A phenylalanine on a helix of NikD, the ATP-binding protein of a bacterial nickel import system, lies among the side chains of the 63-residue minibinder described here. All structures and outcomes are computed, with no affinity measured.

Target sequence: MTEQMNTLLDVRHLSVSFESYDAKLQKVIFTAVKDMSLTLEKGKILAIVGSSGSGKSLLAHAVMGILPDNAKTGGTFYYKGEKLTKKKIEEIRGKKMAFIPQSISFLDPLMPVGEQVQGIQGKAVRELQEKLFKHFHLKEGTDKLYPFQLSGGMARRILLSTALVGNSELIIADEPTPGLDLDTAVKALQDFRSIANEGRGIILITHDIDLAIHIADSIAIFHDGRIIETADTSTFTGDGEGLKHPYSRALFAALPQNGFRLDVCPRCGACSATWEVDEAGMRCNCEHT

Starting binder: MSEKEKFSADQWVNLELALTGTDEELRQAAQKAKDEGDLFTEDFFRNMLKMMKRFRRVFFGSR

Co-folded model of the target and the binder:
Amino acid sequence: MTEQMNTLLDVRHLSVSFESYDAKLQKVIFTAVKDMSLTLEKGKILAIVGSSGSGKSLLAHAVMGILPDNAKTGGTFYYKGEKLTKKKIEEIRGKKMAFIPQSISFLDPLMPVGEQVQGIQGKAVRELQEKLFKHFHLKEGTDKLYPFQLSGGMARRILLSTALVGNSELIIADEPTPGLDLDTAVKALQDFRSIANEGRGIILITHDIDLAIHIADSIAIFHDGRIIETADTSTFTGDGEGLKHPYSRALFAALPQNGFRLDVCPRCGACSATWEVDEAGMRCNCEHT
Amino acid sequence: MSEKEKFSADQWVNLELALTGTDEELRQAAQKAKDEGDLFTEDFFRNMLKMMKRFRRVFFGSR
């Protein structure tokens, strides 16, 4: 009972398949997610790591109730201990649950981006929207631009802002950093950490296990339609000997084992640095005295 | 490659396009599928376009 009071999202045996008919009027089925089971605690960041195009993004669409009409879902979701029915999802999505989609194509092409960041909250969050644009180094006047006028990096920063402008309890971020320069990516990760430290929850969907190790409290490995292992981030050390699943060990062993390299040292801000992860967290081996 | 394996591979490609493509690319993919008599693929992309409209209303305040 006590441990359930801290759980924010509980996903049990999610499956996603798509059904329709072929030209011969025979039913065809495409199963993209076979079994996802995971939990996210308040104040925590859970990374879901899997290859590009593996279907891991469908978790976000299922939780937000935005799968296409021909999708069939199995499994059960609980939000703060309460079963997520379709009606409950419709009440809280876009308010208590925010979603950063993986593609800039999700932006409405016919709407200025400032209005899209303000979203359903409208003018009530205009000042925060303006502060976020400054925070992400978007030039004055960017709020009046349409999506086609954006660089890929600008569009990514605007997508980040759509979820950060609110005070949601849950953020699901789908590949939030590709296309960002290092400084902006670090800012986004620091924002996620600060949000989690305030007691909110984050699911980070990524193909980058090094990113996950640097920011997440725990990591779930998604492979072949399934969550095959979930482990605390501290388990991802050495040669990965603490990991139990052979695929998890192979995935971790194939990466550079001892370093995350940045062009900018977060300690001094002036040098190139090699980053390492240890029991104290991420640290820089900066040469400056 | 078996017909089932080829179908599965094609649907993974379609899913990736649906999650990353523009509205125009999704419309073009739906129309191409219609012209080829591929009812599953046409229906898939048309439903993804409806989902995109719903997404933008819910999260971005679109009309």

That phenylalanine is the target's F106. Binder helix 3 runs past it and reaches the target's F18, while helix 1 covers the target's F30. Each variant is compared with the parent, the best design up to that point.

F60H changes a helix 3 residue that rests against the target's L107, Q116 and T162. All told, the variant is predicted to bind no differently, and the parent stays. Histidine keeps L107, loses T162, and hydrogen-bonds to Q116 and the F106 backbone. A flat ring with polar contacts may make up for some lost nonpolar surface.

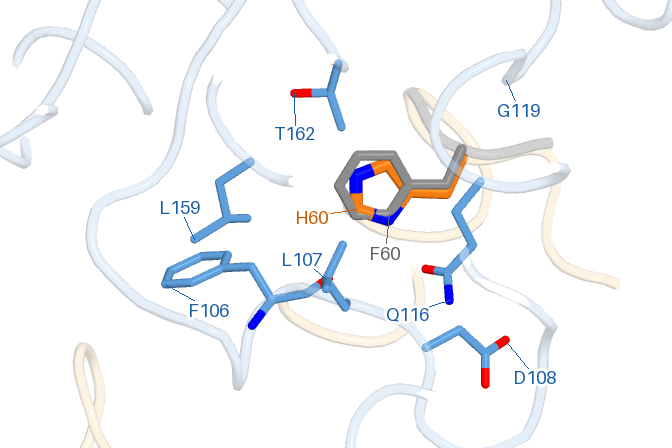
F60H near target F106, L107, Q116 and T162, with the old side chain gray, the new one orange and target residues blue. In every panel, a dashed line is a polar contact in that particular model; the text goes by what most predictions agree on, which may be fewer bonds.

R54N replaces a helix 3 arginine that forms a salt bridge with the target's D69. With the parent as the baseline, predicted affinity stays level, and the substitution is dropped. Asparagine gives up the bridge and only grazes the target's R93, so the charge pair probably contributes little.

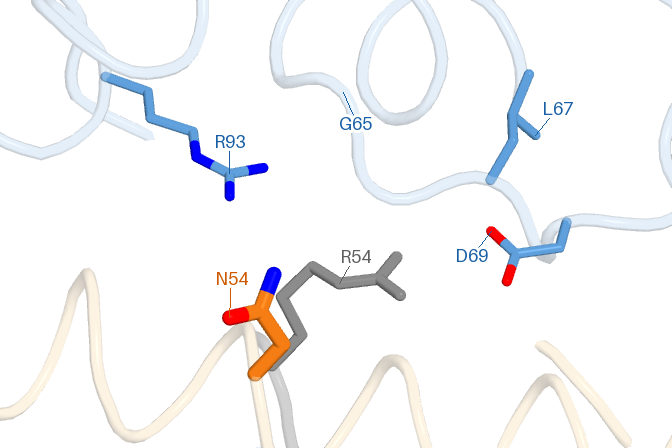
R54N with target D69 and R93.

L19K puts a charge in helix 1, where leucine lies against the target's H61. The binder with L19K is predicted to underperform the parent and is set aside. The H61 contact disappears, and position 19 makes a backbone hydrogen bond to the target's S103. That bond needs no lysine side chain and may be poor compensation for leucine's nonpolar contact.

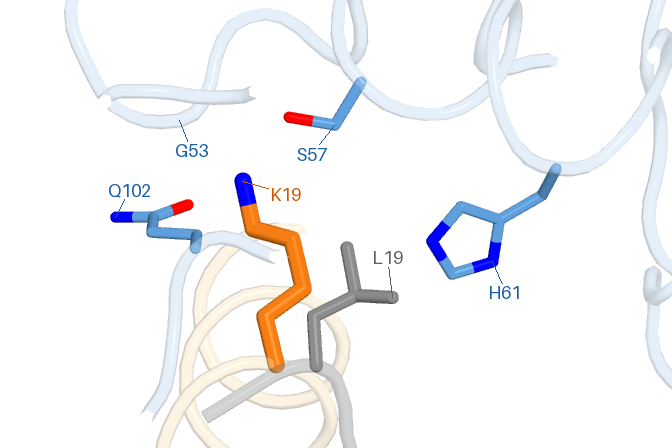
L19K with target S57, H61 and Q102.

R56P alters a helix 3 arginine that touches the target's D108 and hydrogen-bonds to the backbone of S105 and F106. The takeaway is that modelled binding deteriorates, so arginine stays. Proline still touches D108 but cannot donate those bonds, and the binder's T20 loses its bonds to the target's S103 and S105. Both the missing bonds and proline's tendency to distort helices could be responsible.

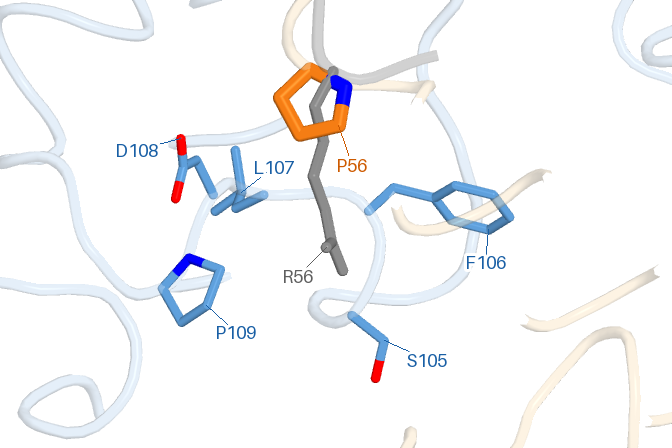
R56P with target S105, F106 and D108.

Q11M changes a helix 1 glutamine that leans on the target's F30. Against the parent, it likely wins on predicted binding and becomes the new parent. Methionine reaches the target's F18 as well as F30, and the binder's F7 also meets F30. A flexible, nonpolar chain plausibly suits these rings better than an amide does.

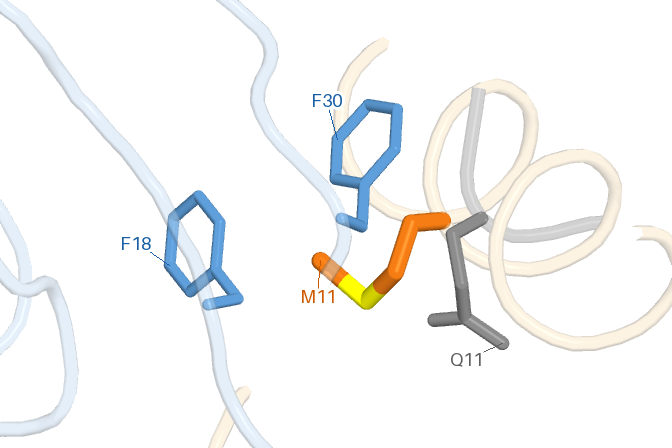
Q11M with target F18 and F30.

F60Q returns to the helix 3 phenylalanine, which now touches the target's F106, L107, Q116 and T162. Overall, the variant is predicted to bind more weakly and is not kept. Glutamine hydrogen-bonds to Q116 but loses the other partners. Since histidine makes that bond too and is tolerated, the ring's contact with L107 and its surroundings seems to be what matters.

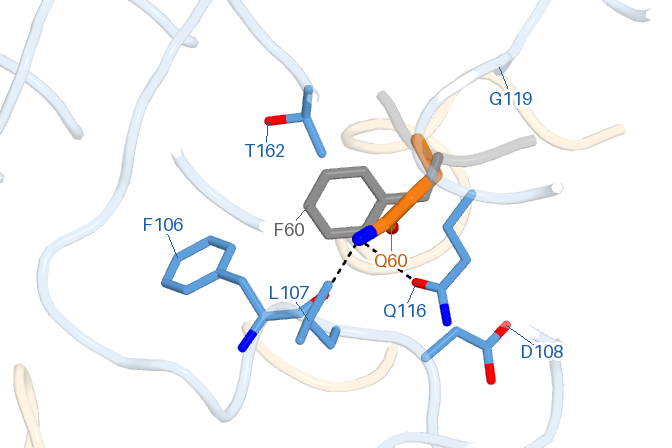
F60Q with target F106, L107, Q116 and T162.

S8D adds a negative charge in helix 1, where serine touches the target's F30. Relative to the parent, it raises predicted affinity, and it is carried forward with Q11M. Aspartate only brushes F30, and the binder's L15 loses its contact with that ring. These contacts do not explain the gain.

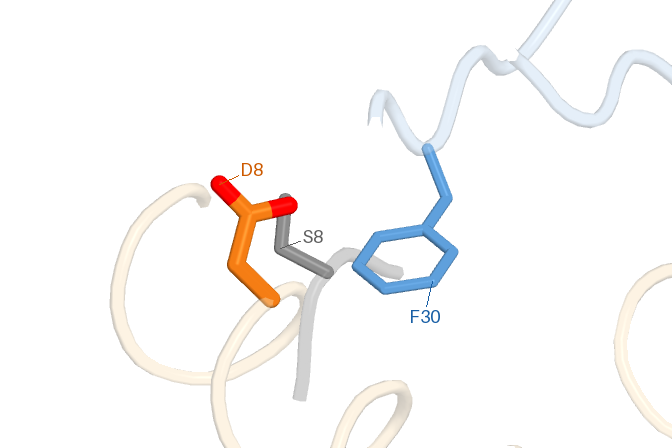
S8D with target F30.

F60K puts lysine in place of the ring lying among the target's F106, L107, Q116 and T162. This binder is expected to underperform the parent, which stays. Lysine leaves all of those partners for the target's M111 and a salt bridge with D108. As with glutamine, a polar interaction apparently cannot replace a ring at this position.

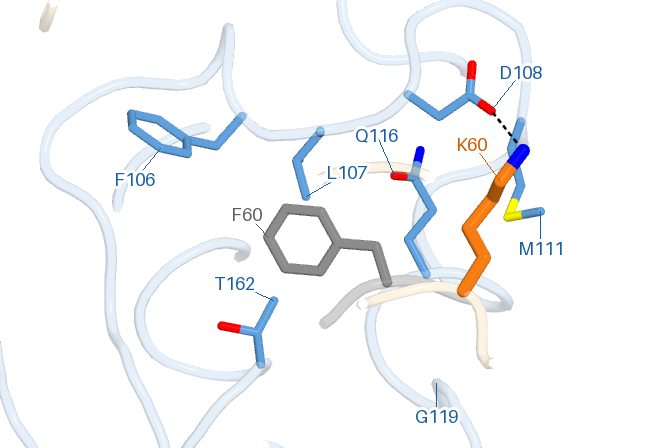
F60K with target F106, L107, D108, M111, Q116 and T162.

N47Y enlarges a helix 3 residue that sits against the target's N70. Here predicted binding holds steady, and asparagine is retained. Tyrosine touches the target's D69 as well as N70, but covering more of this polar loop seems to offer an aromatic ring little.

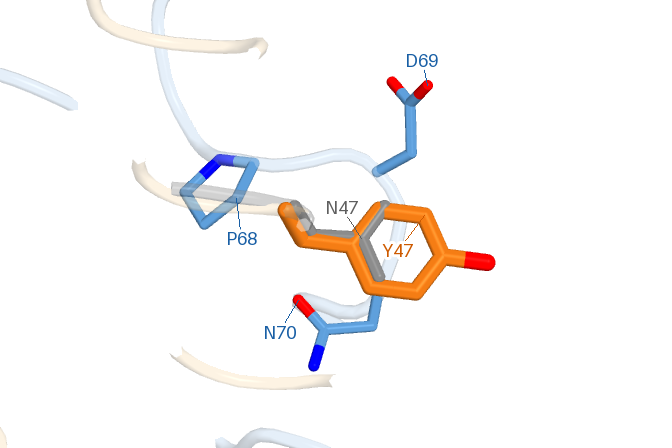
N47Y with target P68, D69 and N70.

M51W changes a helix 3 methionine nestled among the target's H61, I66, L67 and P68. Against the parent, it likely loses by a wide margin on predicted binding and is discarded. Tryptophan keeps the loop contacts and adds D69 but no longer reaches H61. The rigid indole is probably too bulky for a space that methionine can bend into.

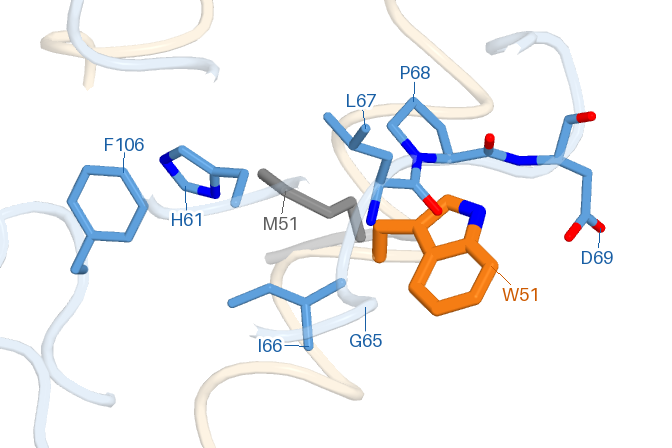
M51W with target H61, I66, L67, P68 and D69.

M11Y revisits helix 1, where methionine in the current parent touches the target's F30. On balance, the variant is predicted to bind more weakly, so methionine stays. Tyrosine also touches F30, and the contacts leave the decline unexplained. One possibility is that the position favors a slim nonpolar chain over both an amide and a hydroxyl-bearing ring.

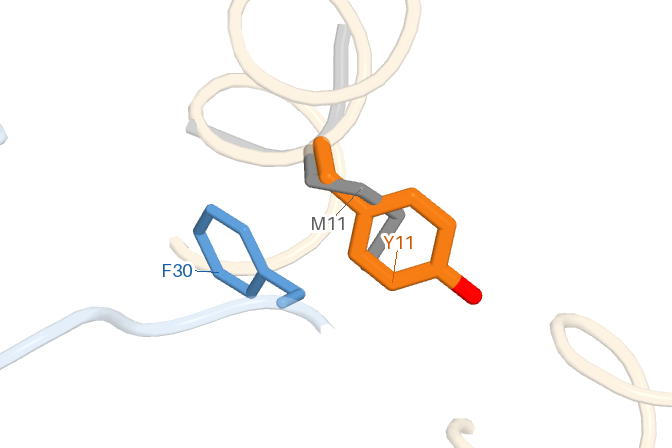
M11Y with target F30.

W12F shrinks a helix 1 ring that lies against the target's F30, A32 and S54. Taking the parent as the baseline, it raises predicted affinity and joins S8D and Q11M in the new parent. Phenylalanine keeps the same partners, while the binder's E16 gains a contact with the target's G53 and a hydrogen bond to Q102. The smaller ring may let helix 1 settle closer.

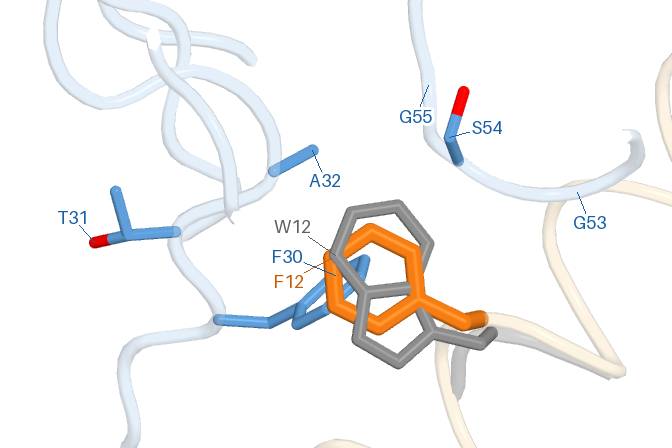
W12F with target F30, A32, G53 and S54.

R57H replaces a helix 3 arginine that scarcely reaches the target's I120. The binder with R57H is predicted to match the parent and is not adopted. Histidine is just as remote, suggesting that the position lies at the fringe of the interface.

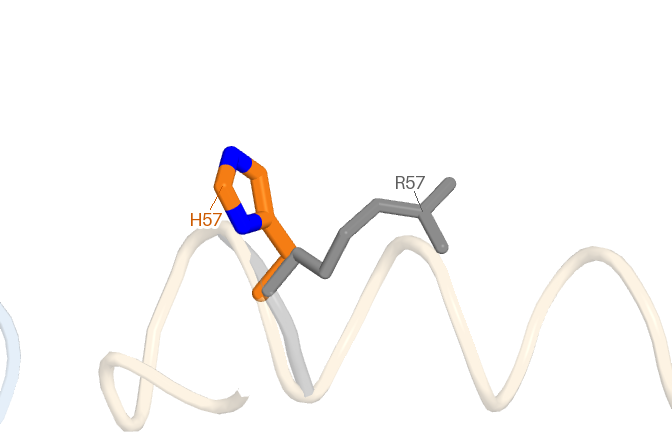
R57H, with no target residue close enough to be drawn.

R57L puts a nonpolar side chain in place of the same arginine, with its faint contact to the target's I120. The upshot is that computed binding holds steady, and arginine remains. Leucine also only skims I120, which probably explains why such different side chains are interchangeable here.

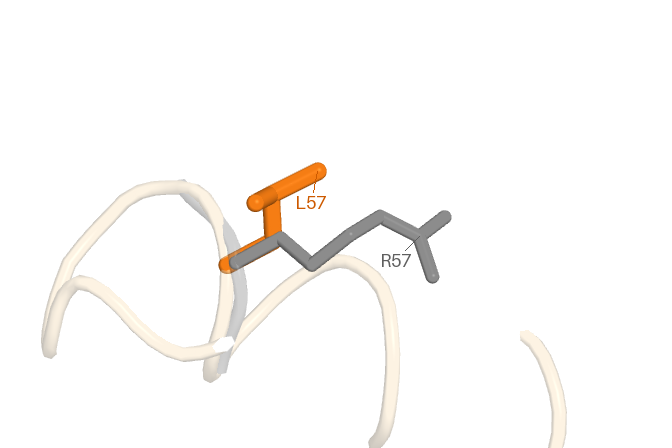
R57L, with no target residue close enough to be drawn.

The best design overall carries S8D, Q11M and W12F, all in helix 1. It is predicted to bind far better than the starting binder, with a confidently modelled interface.

Final binder: MSEKEKFDADMFVNLELALTGTDEELRQAAQKAKDEGDLFTEDFFRNMLKMMKRFRRVFFGSR

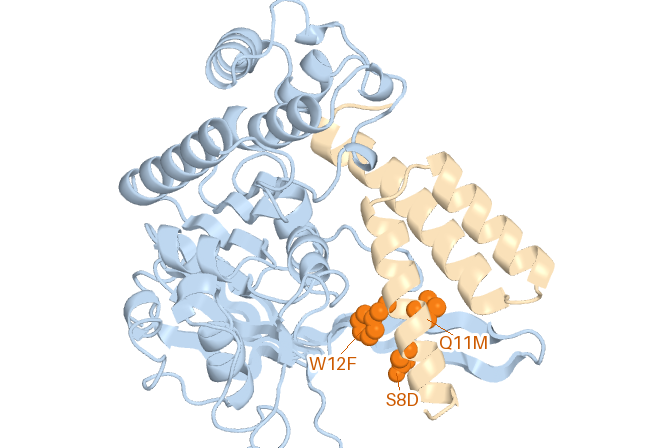
The final complex, with the target pale blue, the binder pale orange and side chains that differ from the start as orange spheres.

The predictions favor well-fitted nonpolar side chains over sheer bulk. Around the target's F30, they prefer methionine at binder position 11 to glutamine or tyrosine, and phenylalanine at 12 to tryptophan. They also prefer aspartate to serine at 8, for unclear reasons. Near the target's H61, they favor leucine at binder position 19 and flexible methionine at 51. Beside the target's F106, they favor arginine at 56 to bond with the backbone, and a phenylalanine or histidine ring at 60.

In the final model, the binder's F40, F44 and M48 also cover the target's F18, and its F55 and F59 meet the target's F99, though none of these positions is varied. Binder positions 47, 54 and 57 tolerate the substitutions tried without a predicted gain. The predictions argue against lysine at 19, tryptophan at 51, proline at 56, and trading the ring at 60 for a flexible polar chain, even one that makes a hydrogen bond or salt bridge.